# A nanobody against a DUF6970 domain

A threonine at the end of a helix was the busiest residue of this site, touched by four residues of the starting nanobody. It belonged to the target, a DUF6970 domain-containing protein from Bacteroidota. The structures and binding effects described here may be plausible, but all were computed and none measured.

Target sequence: MKKVIVLIIFYTLLFSGCEKNNYDAPGCIKDKIREFTKTVICDSGASVSLYILNGKNVYVFSDGSCGADLGAAVYSEDCYSLGFLGGITGNTIIQGVKFYDKADFVKRIWKN

Starting nanobody: QVKLEESGGGSVQAGGSLRLSCAASGHIYSLYIGGWFRQVPGKEREGVARILSTTGKTWYADSVRDRFTISQDNAKNTVYLQMNSLKLEDTAIYYCTLRGLFSRDPNSMYVVWGQGTQVTVSS

This is the structural model for those sequences.
């Protein structure tokens, strides 16, 4: 029997819980937030934030700074990866621009 | 593209020990958070332990702190959970997890889950 059936069963089990945290975000971003918040390593300083970049909502998933290699993943509202800030390289560029110079902070959606 | 396979589950008397292993294969992330969750049927899944692949920094749920130890062998792409002083309430299906941290892969933030391994603690 192929493992595809087992994968489908486990996938269904992962989404069976009813979460009381109702994030103000697109559905695919809500799903990423729910998984992200359950997998962070830092006791505090991790966050999910909404910015506007070039007139579009972008979502920044920061793991915090309790490890030198940590940084923040940036996603479009359609859940496409736009890149990663910080990390080993110390990257500051998303879509060809310095992210914090061009993007406007809107709100903190979640923090620990 | 990453696949996780748990092993080491089984039955043990209370006070005993078990060591779970989670072998990763496929396109392994260079930077990840490895972890273990557990689920008792009819209850919400709960996080047990996490480890940052580069520094070895760990996180433990309060219910297992000082009894369980998460560790890794990066040469074997394997994460371990040493479970000591097991209690009846530790009976559950245990799942290993892996979340990539730094990747150009559009799926890098999705958590990969293993199939689960049963741990049963009896009196």

Numbering runs sequentially along each chain and follows no antibody scheme. The threonine was Thr39, and its helix also presented Glu35, Phe36 and Lys38. Target loops supplied Ile41, Asp63, Asp69 and Leu70, while strands supplied Phe61, Ala73, Tyr75 and Phe84. Each candidate was compared with the parent sequence, the best design up to that point.

## 1. Positions 50, 57 and 109

The first candidate changed arginine 50 to tyrosine, lysine 57 to tyrosine and methionine 109 to tryptophan. In CDR2, Arg50 had hydrogen-bonded to the backbone of target Lys38 and Val40, and Lys57 had rested on target Ile41 and Cys66. In CDR3, Met109 had contacted target Phe36, Phe61, Ala73 and Tyr75.

Predicted affinity decreased sharply, and no reliable complex was obtained. Three flexible side chains had become bulky rings, which may not have fitted.

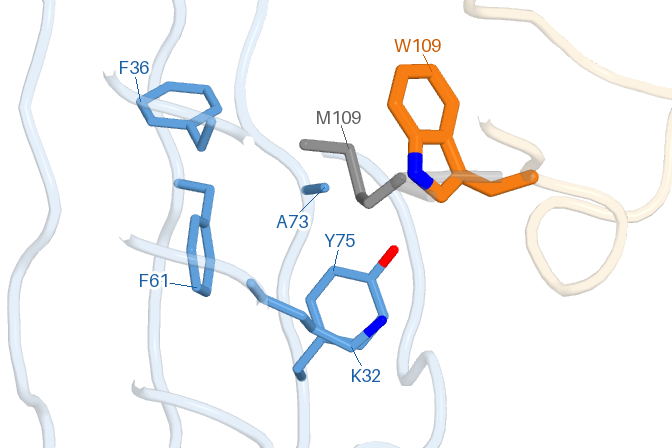
Methionine 109 to tryptophan, overlaid on the parent pose near target Phe36 and Tyr75, with the old side chain gray, the new one orange and target residues blue. Dashes in these pictures mark polar contacts in a single prediction; a bond that most other predictions lack is treated as absent in the text.

## 2. Positions 50, 52 and 111

Here the replacements were arginine 50 to histidine, leucine 52 to glycine and valine 111 to isoleucine. Arg50 had bonded to the target backbone, Leu52 had lain against target Leu70, and Val111 in CDR3 had met target Glu35 and Thr39.

The candidate ranked far lower, with an uncertain binding position. Histidine lacks arginine's reach and glycine has no side chain to offer Leu70, so either could have been responsible.

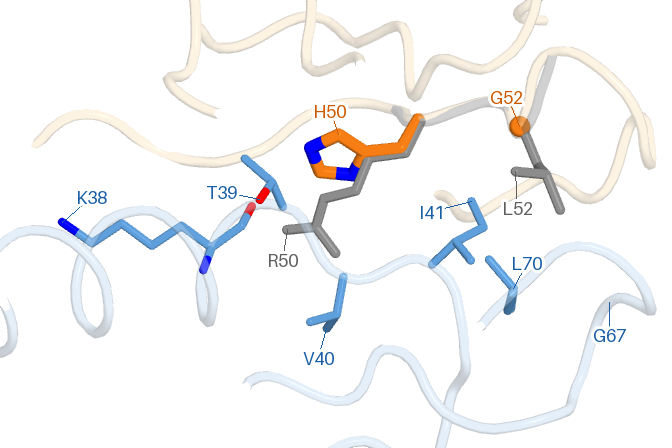
Arginine 50 to histidine and leucine 52 to glycine, overlaid on the parent pose near target Lys38, Val40 and Leu70.

## 3. Positions 54 and 101

Threonine 54 to asparagine was paired with leucine 101 to glutamate. Thr54 in CDR2 had hydrogen-bonded to target Asp69, while Leu101 in CDR3 had only grazed target Asp63, Leu70 and Phe84.

The pair was predicted to be strongly deleterious, leaving no dependable pose. Glutamate may have been unwelcome beside an acid and two hydrophobic residues, and asparagine may have disturbed the bond to Asp69.

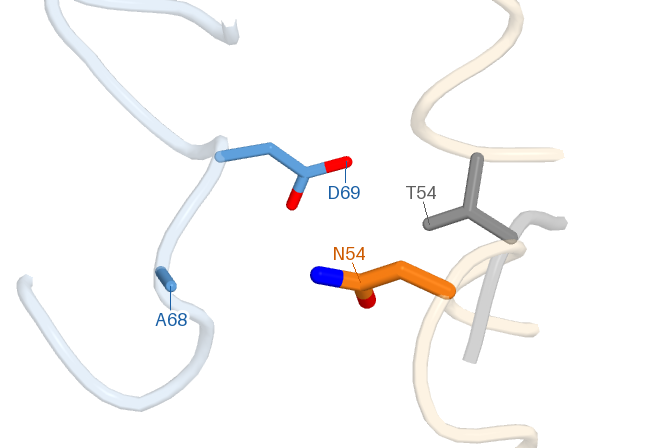
Threonine 54 to asparagine beside target Ala68 and Asp69.

## 4. Positions 52 and 108

This candidate changed leucine 52 to glutamine and serine 108 to phenylalanine. Leu52 had covered target Leu70, and Ser108 in CDR3 had brushed target Tyr75.

Predicted affinity was much lower, and the nanobody could not be placed with confidence. A polar amide is a poor partner for leucine, though the large new ring might equally have crowded CDR3.

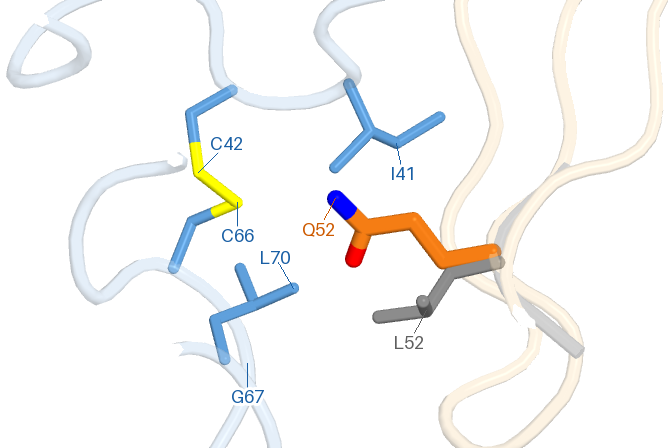
Leucine 52 to glutamine, overlaid on the parent pose near target Ile41 and Leu70.

## 5. Positions 31 and 99

Leucine 31 to lysine came with arginine 99 to asparagine. Leu31 in CDR1 had leaned on target Asp69. Arg99 in CDR3 had contacted target Phe36, hydrogen-bonded to Thr39 and formed a salt bridge with Asp63.

Together they were predicted to be very harmful, and the pose was unresolved. Short, neutral asparagine cannot make that salt bridge, a plausible though unisolated cause.

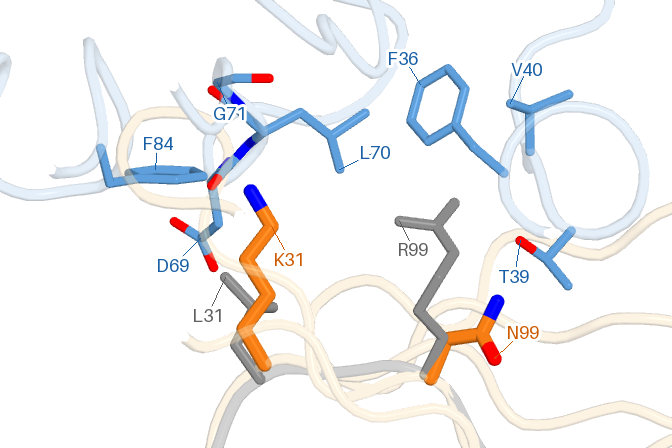
Arginine 99 to asparagine and leucine 31 to lysine, overlaid on the parent pose near target Phe36, Thr39 and Asp69.

## 6. Positions 31, 99 and 110

The replacements were leucine 31 to proline, arginine 99 to tyrosine and tyrosine 110 to serine. Leu31 had touched target Asp69, Arg99 had bridged target Thr39 and Asp63, and Tyr110 in CDR3 had just reached target Glu35.

This combination ranked far below the parent sequence and gave no trustworthy complex. Tyrosine offered size but no positive charge, so losing the pairing with Asp63 was again a suspect.

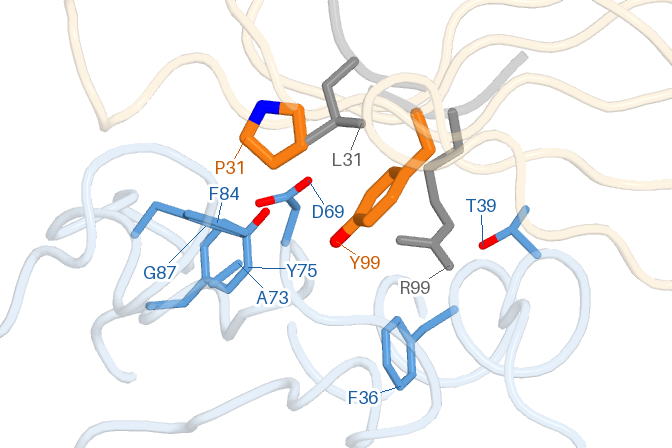
Arginine 99 to tyrosine and leucine 31 to proline near target Phe36, Thr39 and Asp69.

## 7. Positions 50, 54 and 109

Arginine 50 to threonine, threonine 54 to lysine and methionine 109 to isoleucine were made together. The old residues had engaged, respectively, the target backbone around Thr39, Asp69, and the hydrophobic patch around Phe36.

Predicted affinity decreased steeply, with no credible pose. Lysine near Asp69 might seem attractive, but any benefit was hidden in a candidate that altered three contact points at once.

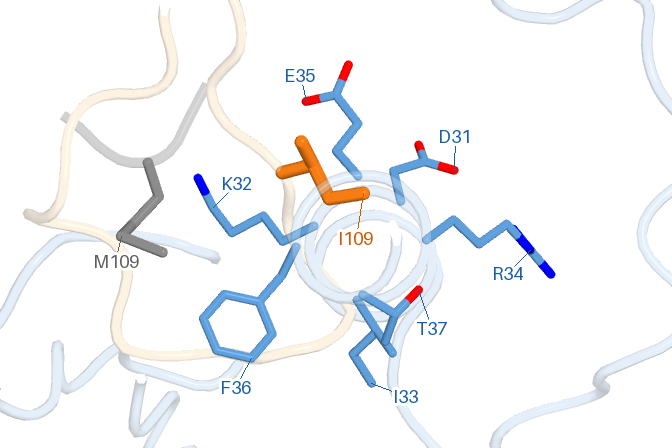
Methionine 109 to isoleucine, overlaid on the parent pose near target Lys32, Glu35 and Phe36.

## 8. Positions 31, 33 and 50

Next came leucine 31 to glycine, isoleucine 33 to serine and arginine 50 to lysine. The two CDR1 residues had rested on target Asp69 and Ile41, respectively, and Arg50 had bonded to target Lys38 and Val40.

The set was predicted to be highly deleterious, and its placement was unreliable. Lysine kept the charge but lacked the forked guanidinium group that suits two backbone carbonyls. Losing the hydrophobic cover on Ile41 may also have mattered.

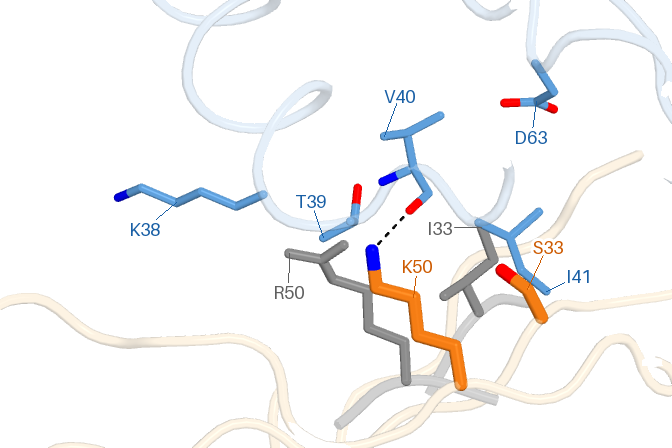
Arginine 50 to lysine and isoleucine 33 to serine near target Lys38, Val40 and Ile41.

## 9. Positions 99 and 109

This candidate combined arginine 99 to phenylalanine with methionine 109 to isoleucine. Both old residues had contacted target Phe36, with Arg99 also bonding to Thr39 and Asp63.

It ranked much lower and yielded no convincing pose. Phenylalanine could make neither polar interaction, and branched isoleucine may have fitted the patch less well than flexible methionine.

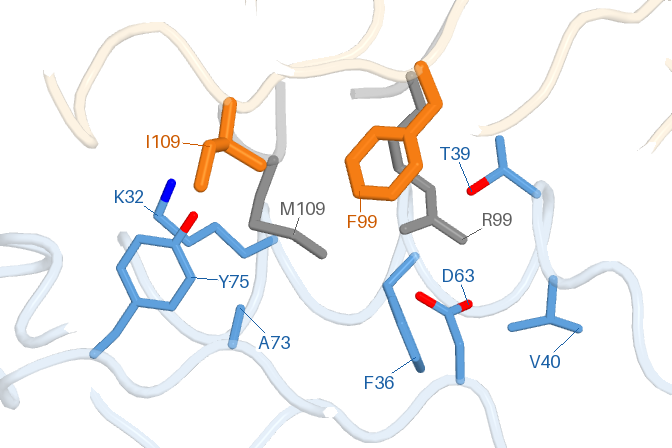
Methionine 109 to isoleucine and arginine 99 to phenylalanine, overlaid on the parent pose near target Phe36, Thr39 and Asp63.

## 10. Positions 52 and 110

Leucine 52 to isoleucine accompanied tyrosine 110 to serine. Leu52 had sat against target Leu70, whereas Tyr110 had only skimmed target Glu35.

Predicted affinity was far lower, and the binding mode was uncertain. The contacts did not readily explain so large an effect, although position 52 may have needed leucine's particular shape.

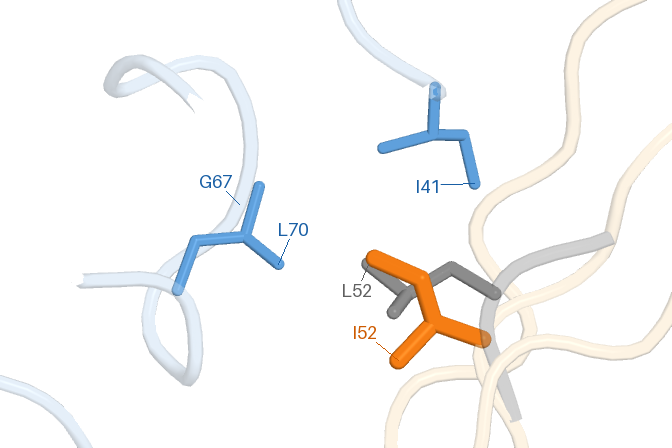
Leucine 52 to isoleucine near target Ile41, Gly67 and Leu70.

## 11. Positions 33 and 102

The replacements were isoleucine 33 to leucine and phenylalanine 102 to tryptophan. Ile33 had met target Ile41, and Phe102 in CDR3 had met target Phe84.

These were predicted to be severely harmful, with no secure pose. Both preserved hydrophobic character, which suggested a problem of shape or bulk at one position or both.

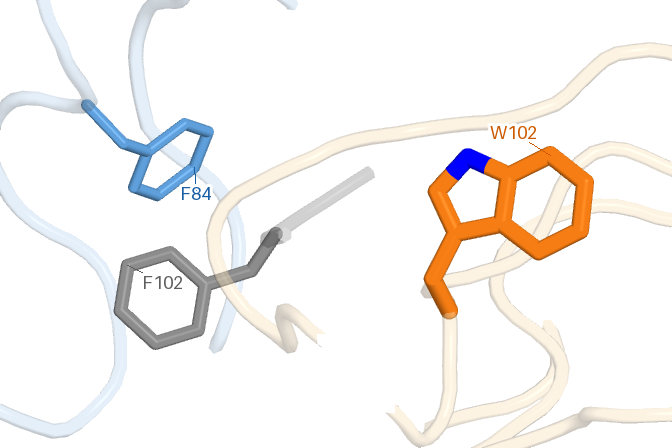
Phenylalanine 102 to tryptophan, overlaid on the parent pose beside target Phe84.

## 12. Positions 31, 52 and 110

This candidate changed leucine 31 to arginine, leucine 52 to isoleucine and tyrosine 110 to glutamate. The leucines had contacted target Asp69 and Leu70, respectively, and Tyr110 had lain at the fringe of target Glu35.

Predicted affinity decreased greatly, and no pose could be trusted. Isoleucine 52 was shared with candidate 10, while the new glutamate might have repelled Glu35.

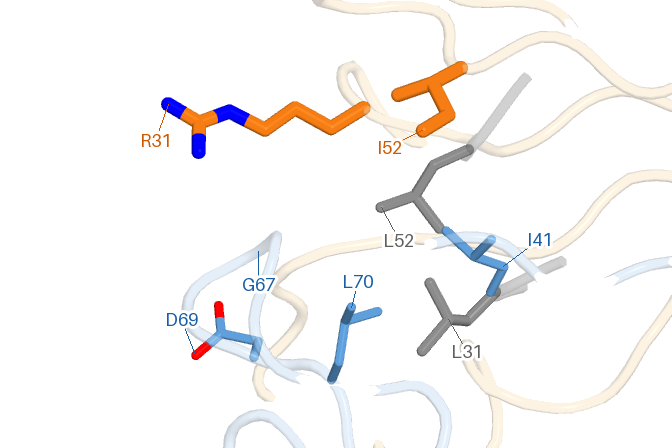
Leucine 52 to isoleucine and leucine 31 to arginine near target Asp69 and Leu70.

## 13. Positions 31, 110 and 111

Leucine 31 to arginine was combined with tyrosine 110 to alanine and valine 111 to isoleucine. Leu31 had touched target Asp69 and Tyr110 had grazed target Glu35. Val111 had contacted Glu35 and Thr39, with a backbone hydrogen bond to Glu35.

Predicted affinity increased, and this became the parent sequence. Arg31 reached target Ile88, Ala110 remained peripheral, and Ile111 kept valine's contacts. Elsewhere, Leu101 settled onto target Leu70, while Met109 lost its backbone bond to target Tyr75. Slightly fuller packing on the helix may have helped, but no replacement was isolated. Arg31 and Ile111 had appeared in candidates 12 and 2, so those losses probably arose from their companions.

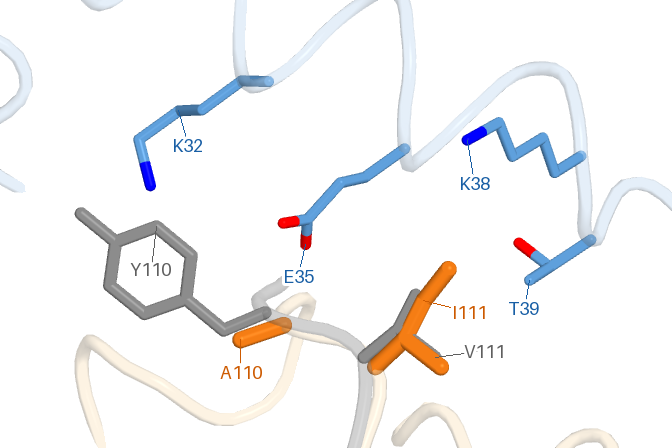
Valine 111 to isoleucine and tyrosine 110 to alanine near target Glu35, Lys38 and Thr39.

## 14. Positions 99 and 102

Arginine 99 to valine was paired with phenylalanine 102 to tryptophan. In the new parent sequence, Arg99 still bonded to target Thr39 and Asp63, and Phe102 lay on target Gly71, Ala72 and Phe84.

The candidate ranked far lower, without a well-defined complex. Valine could not replace arginine's polar interactions, and tryptophan may have been too large, as was possible in candidate 11.

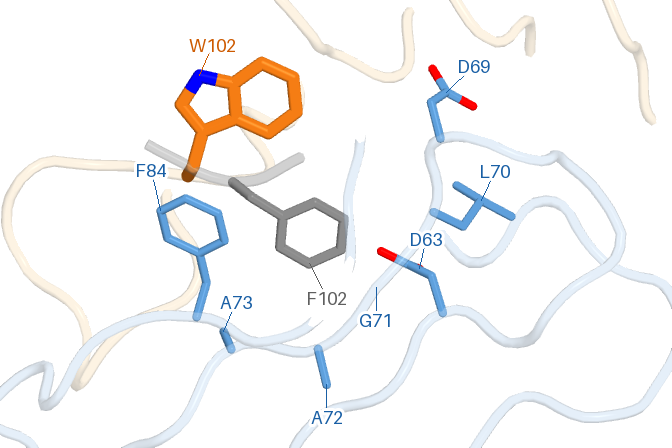
Phenylalanine 102 to tryptophan, overlaid on the parent pose near target Gly71, Ala72 and Phe84.

## 15. Positions 101 and 102

The replacements were leucine 101 to isoleucine and phenylalanine 102 to leucine. Leu101 had rested on target Leu70, and Phe102 on target Gly71, Ala72 and Phe84.

The pair was predicted to be beneficial and was carried forward. Ile101 only brushed target Asp63 and Leu70, while Leu102 contacted Leu70, Gly71 and Phe84. Arg31 left target Ile88. A smaller residue at 102 may have let CDR3 sit more comfortably, though the contacts showed no clear gain.

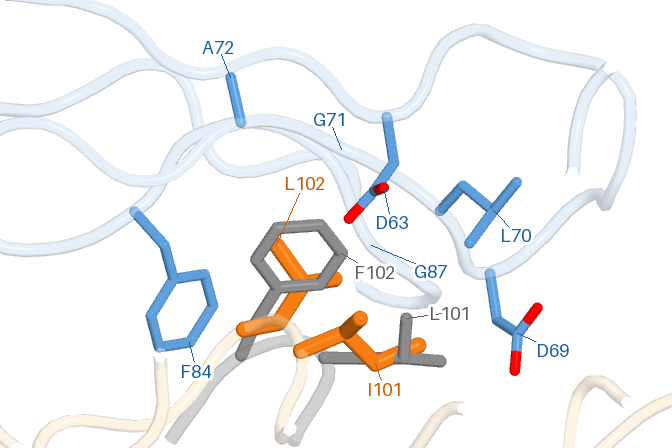
Phenylalanine 102 to leucine and leucine 101 to isoleucine near target Leu70, Gly71 and Phe84.

## 16. Positions 31 and 102

Arginine 31 to proline came with leucine 102 to glycine. Arg31 had by then made only glancing contact with target Asp69, while Leu102 had covered target Leu70, Gly71 and Phe84.

Predicted affinity was higher, making this the parent sequence. Pro31 rested on Asp69, and Gly102 scarcely reached Phe84. Neighboring Ile101 now packed against both Leu70 and Phe84, and Lys57 gained a salt bridge with target Asp43, although Met109 lost target Phe61. Glycine may have made room for Ile101, and proline may have steadied CDR1, but their effects were not separated. Proline's presence here suggested that it had not caused the loss in candidate 6.

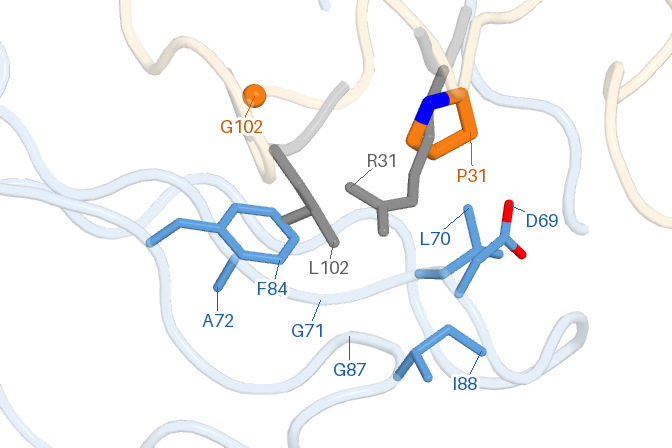
Leucine 102 to glycine and arginine 31 to proline near target Asp69, Leu70 and Phe84.

## 17. Positions 103 and 111

This candidate changed serine 103 to proline and isoleucine 111 to arginine. Ser103 in CDR3 had contacted target Phe84, and Ile111 had lain on target Glu35 and Thr39.

The replacements were predicted to be strongly deleterious, and the nanobody adopted a different pose. There, Pro103 grazed target Ser81, while Arg111 touched target Ile41 and formed a salt bridge with Asp63. That bridge evidently did not compensate for leaving the earlier arrangement. Arginine may have been too long for the helix contact, or proline may have reshaped CDR3.

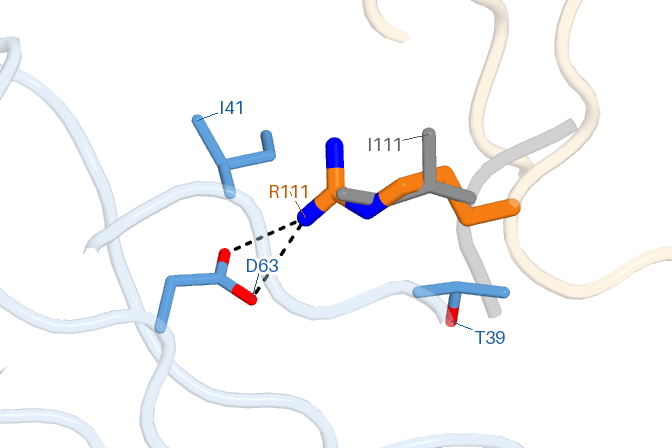
Isoleucine 111 to arginine near target Thr39, Ile41 and Asp63.

## What the predictions favored

Candidate 16 was the best design, with a confidently modelled interface and a much higher predicted affinity than the starting nanobody. It differed at Pro31, Ile101, Gly102, Ala110 and Ile111.

Final sequence: QVKLEESGGGSVQAGGSLRLSCAASGHIYSPYIGGWFRQVPGKEREGVARILSTTGKTWYADSVRDRFTISQDNAKNTVYLQMNSLKLEDTAIYYCTLRGIGSRDPNSMAIVWGQGTQVTVSS

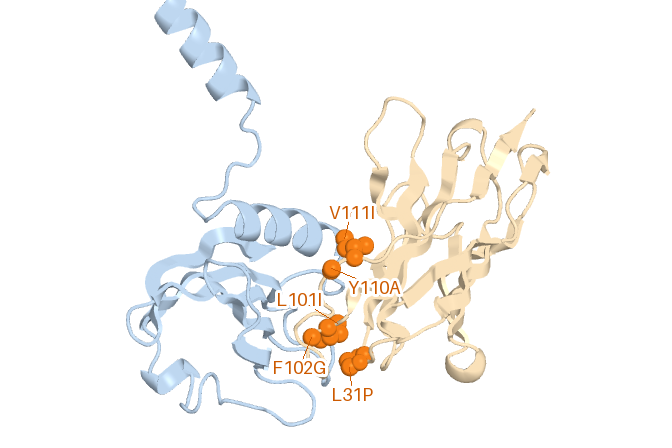
The final complex, with the target pale blue, the nanobody pale orange and side chains that differ from the start as orange spheres.

The predictions favored two nanobody arginines around target Thr39: Arg50 bonding to the neighboring backbone, and Arg99 linking Thr39 to Asp63. They also favored hydrophobic partners for the target's nonpolar surfaces, with Ile33 on Ile41, Leu52 on Leu70, and Met109 on Phe36 and Ala73. Thr54 and Lys57 supplied polar partners for target Asp69 and Asp43. Every candidate that replaced one of these nanobody residues ranked far lower, although none was tested alone.

The predicted gains came around this core, with proline at 31, isoleucine at 101 against target Leu70 and Phe84, small residues at 102 and 110, and a compact hydrophobic residue at 111 against the helix. With the same caution about combined replacements, the predictions argued against tryptophan at 102 or 109, acids at 101 or 110, arginine at 111, and even conservative substitutes for Arg50 or Leu52.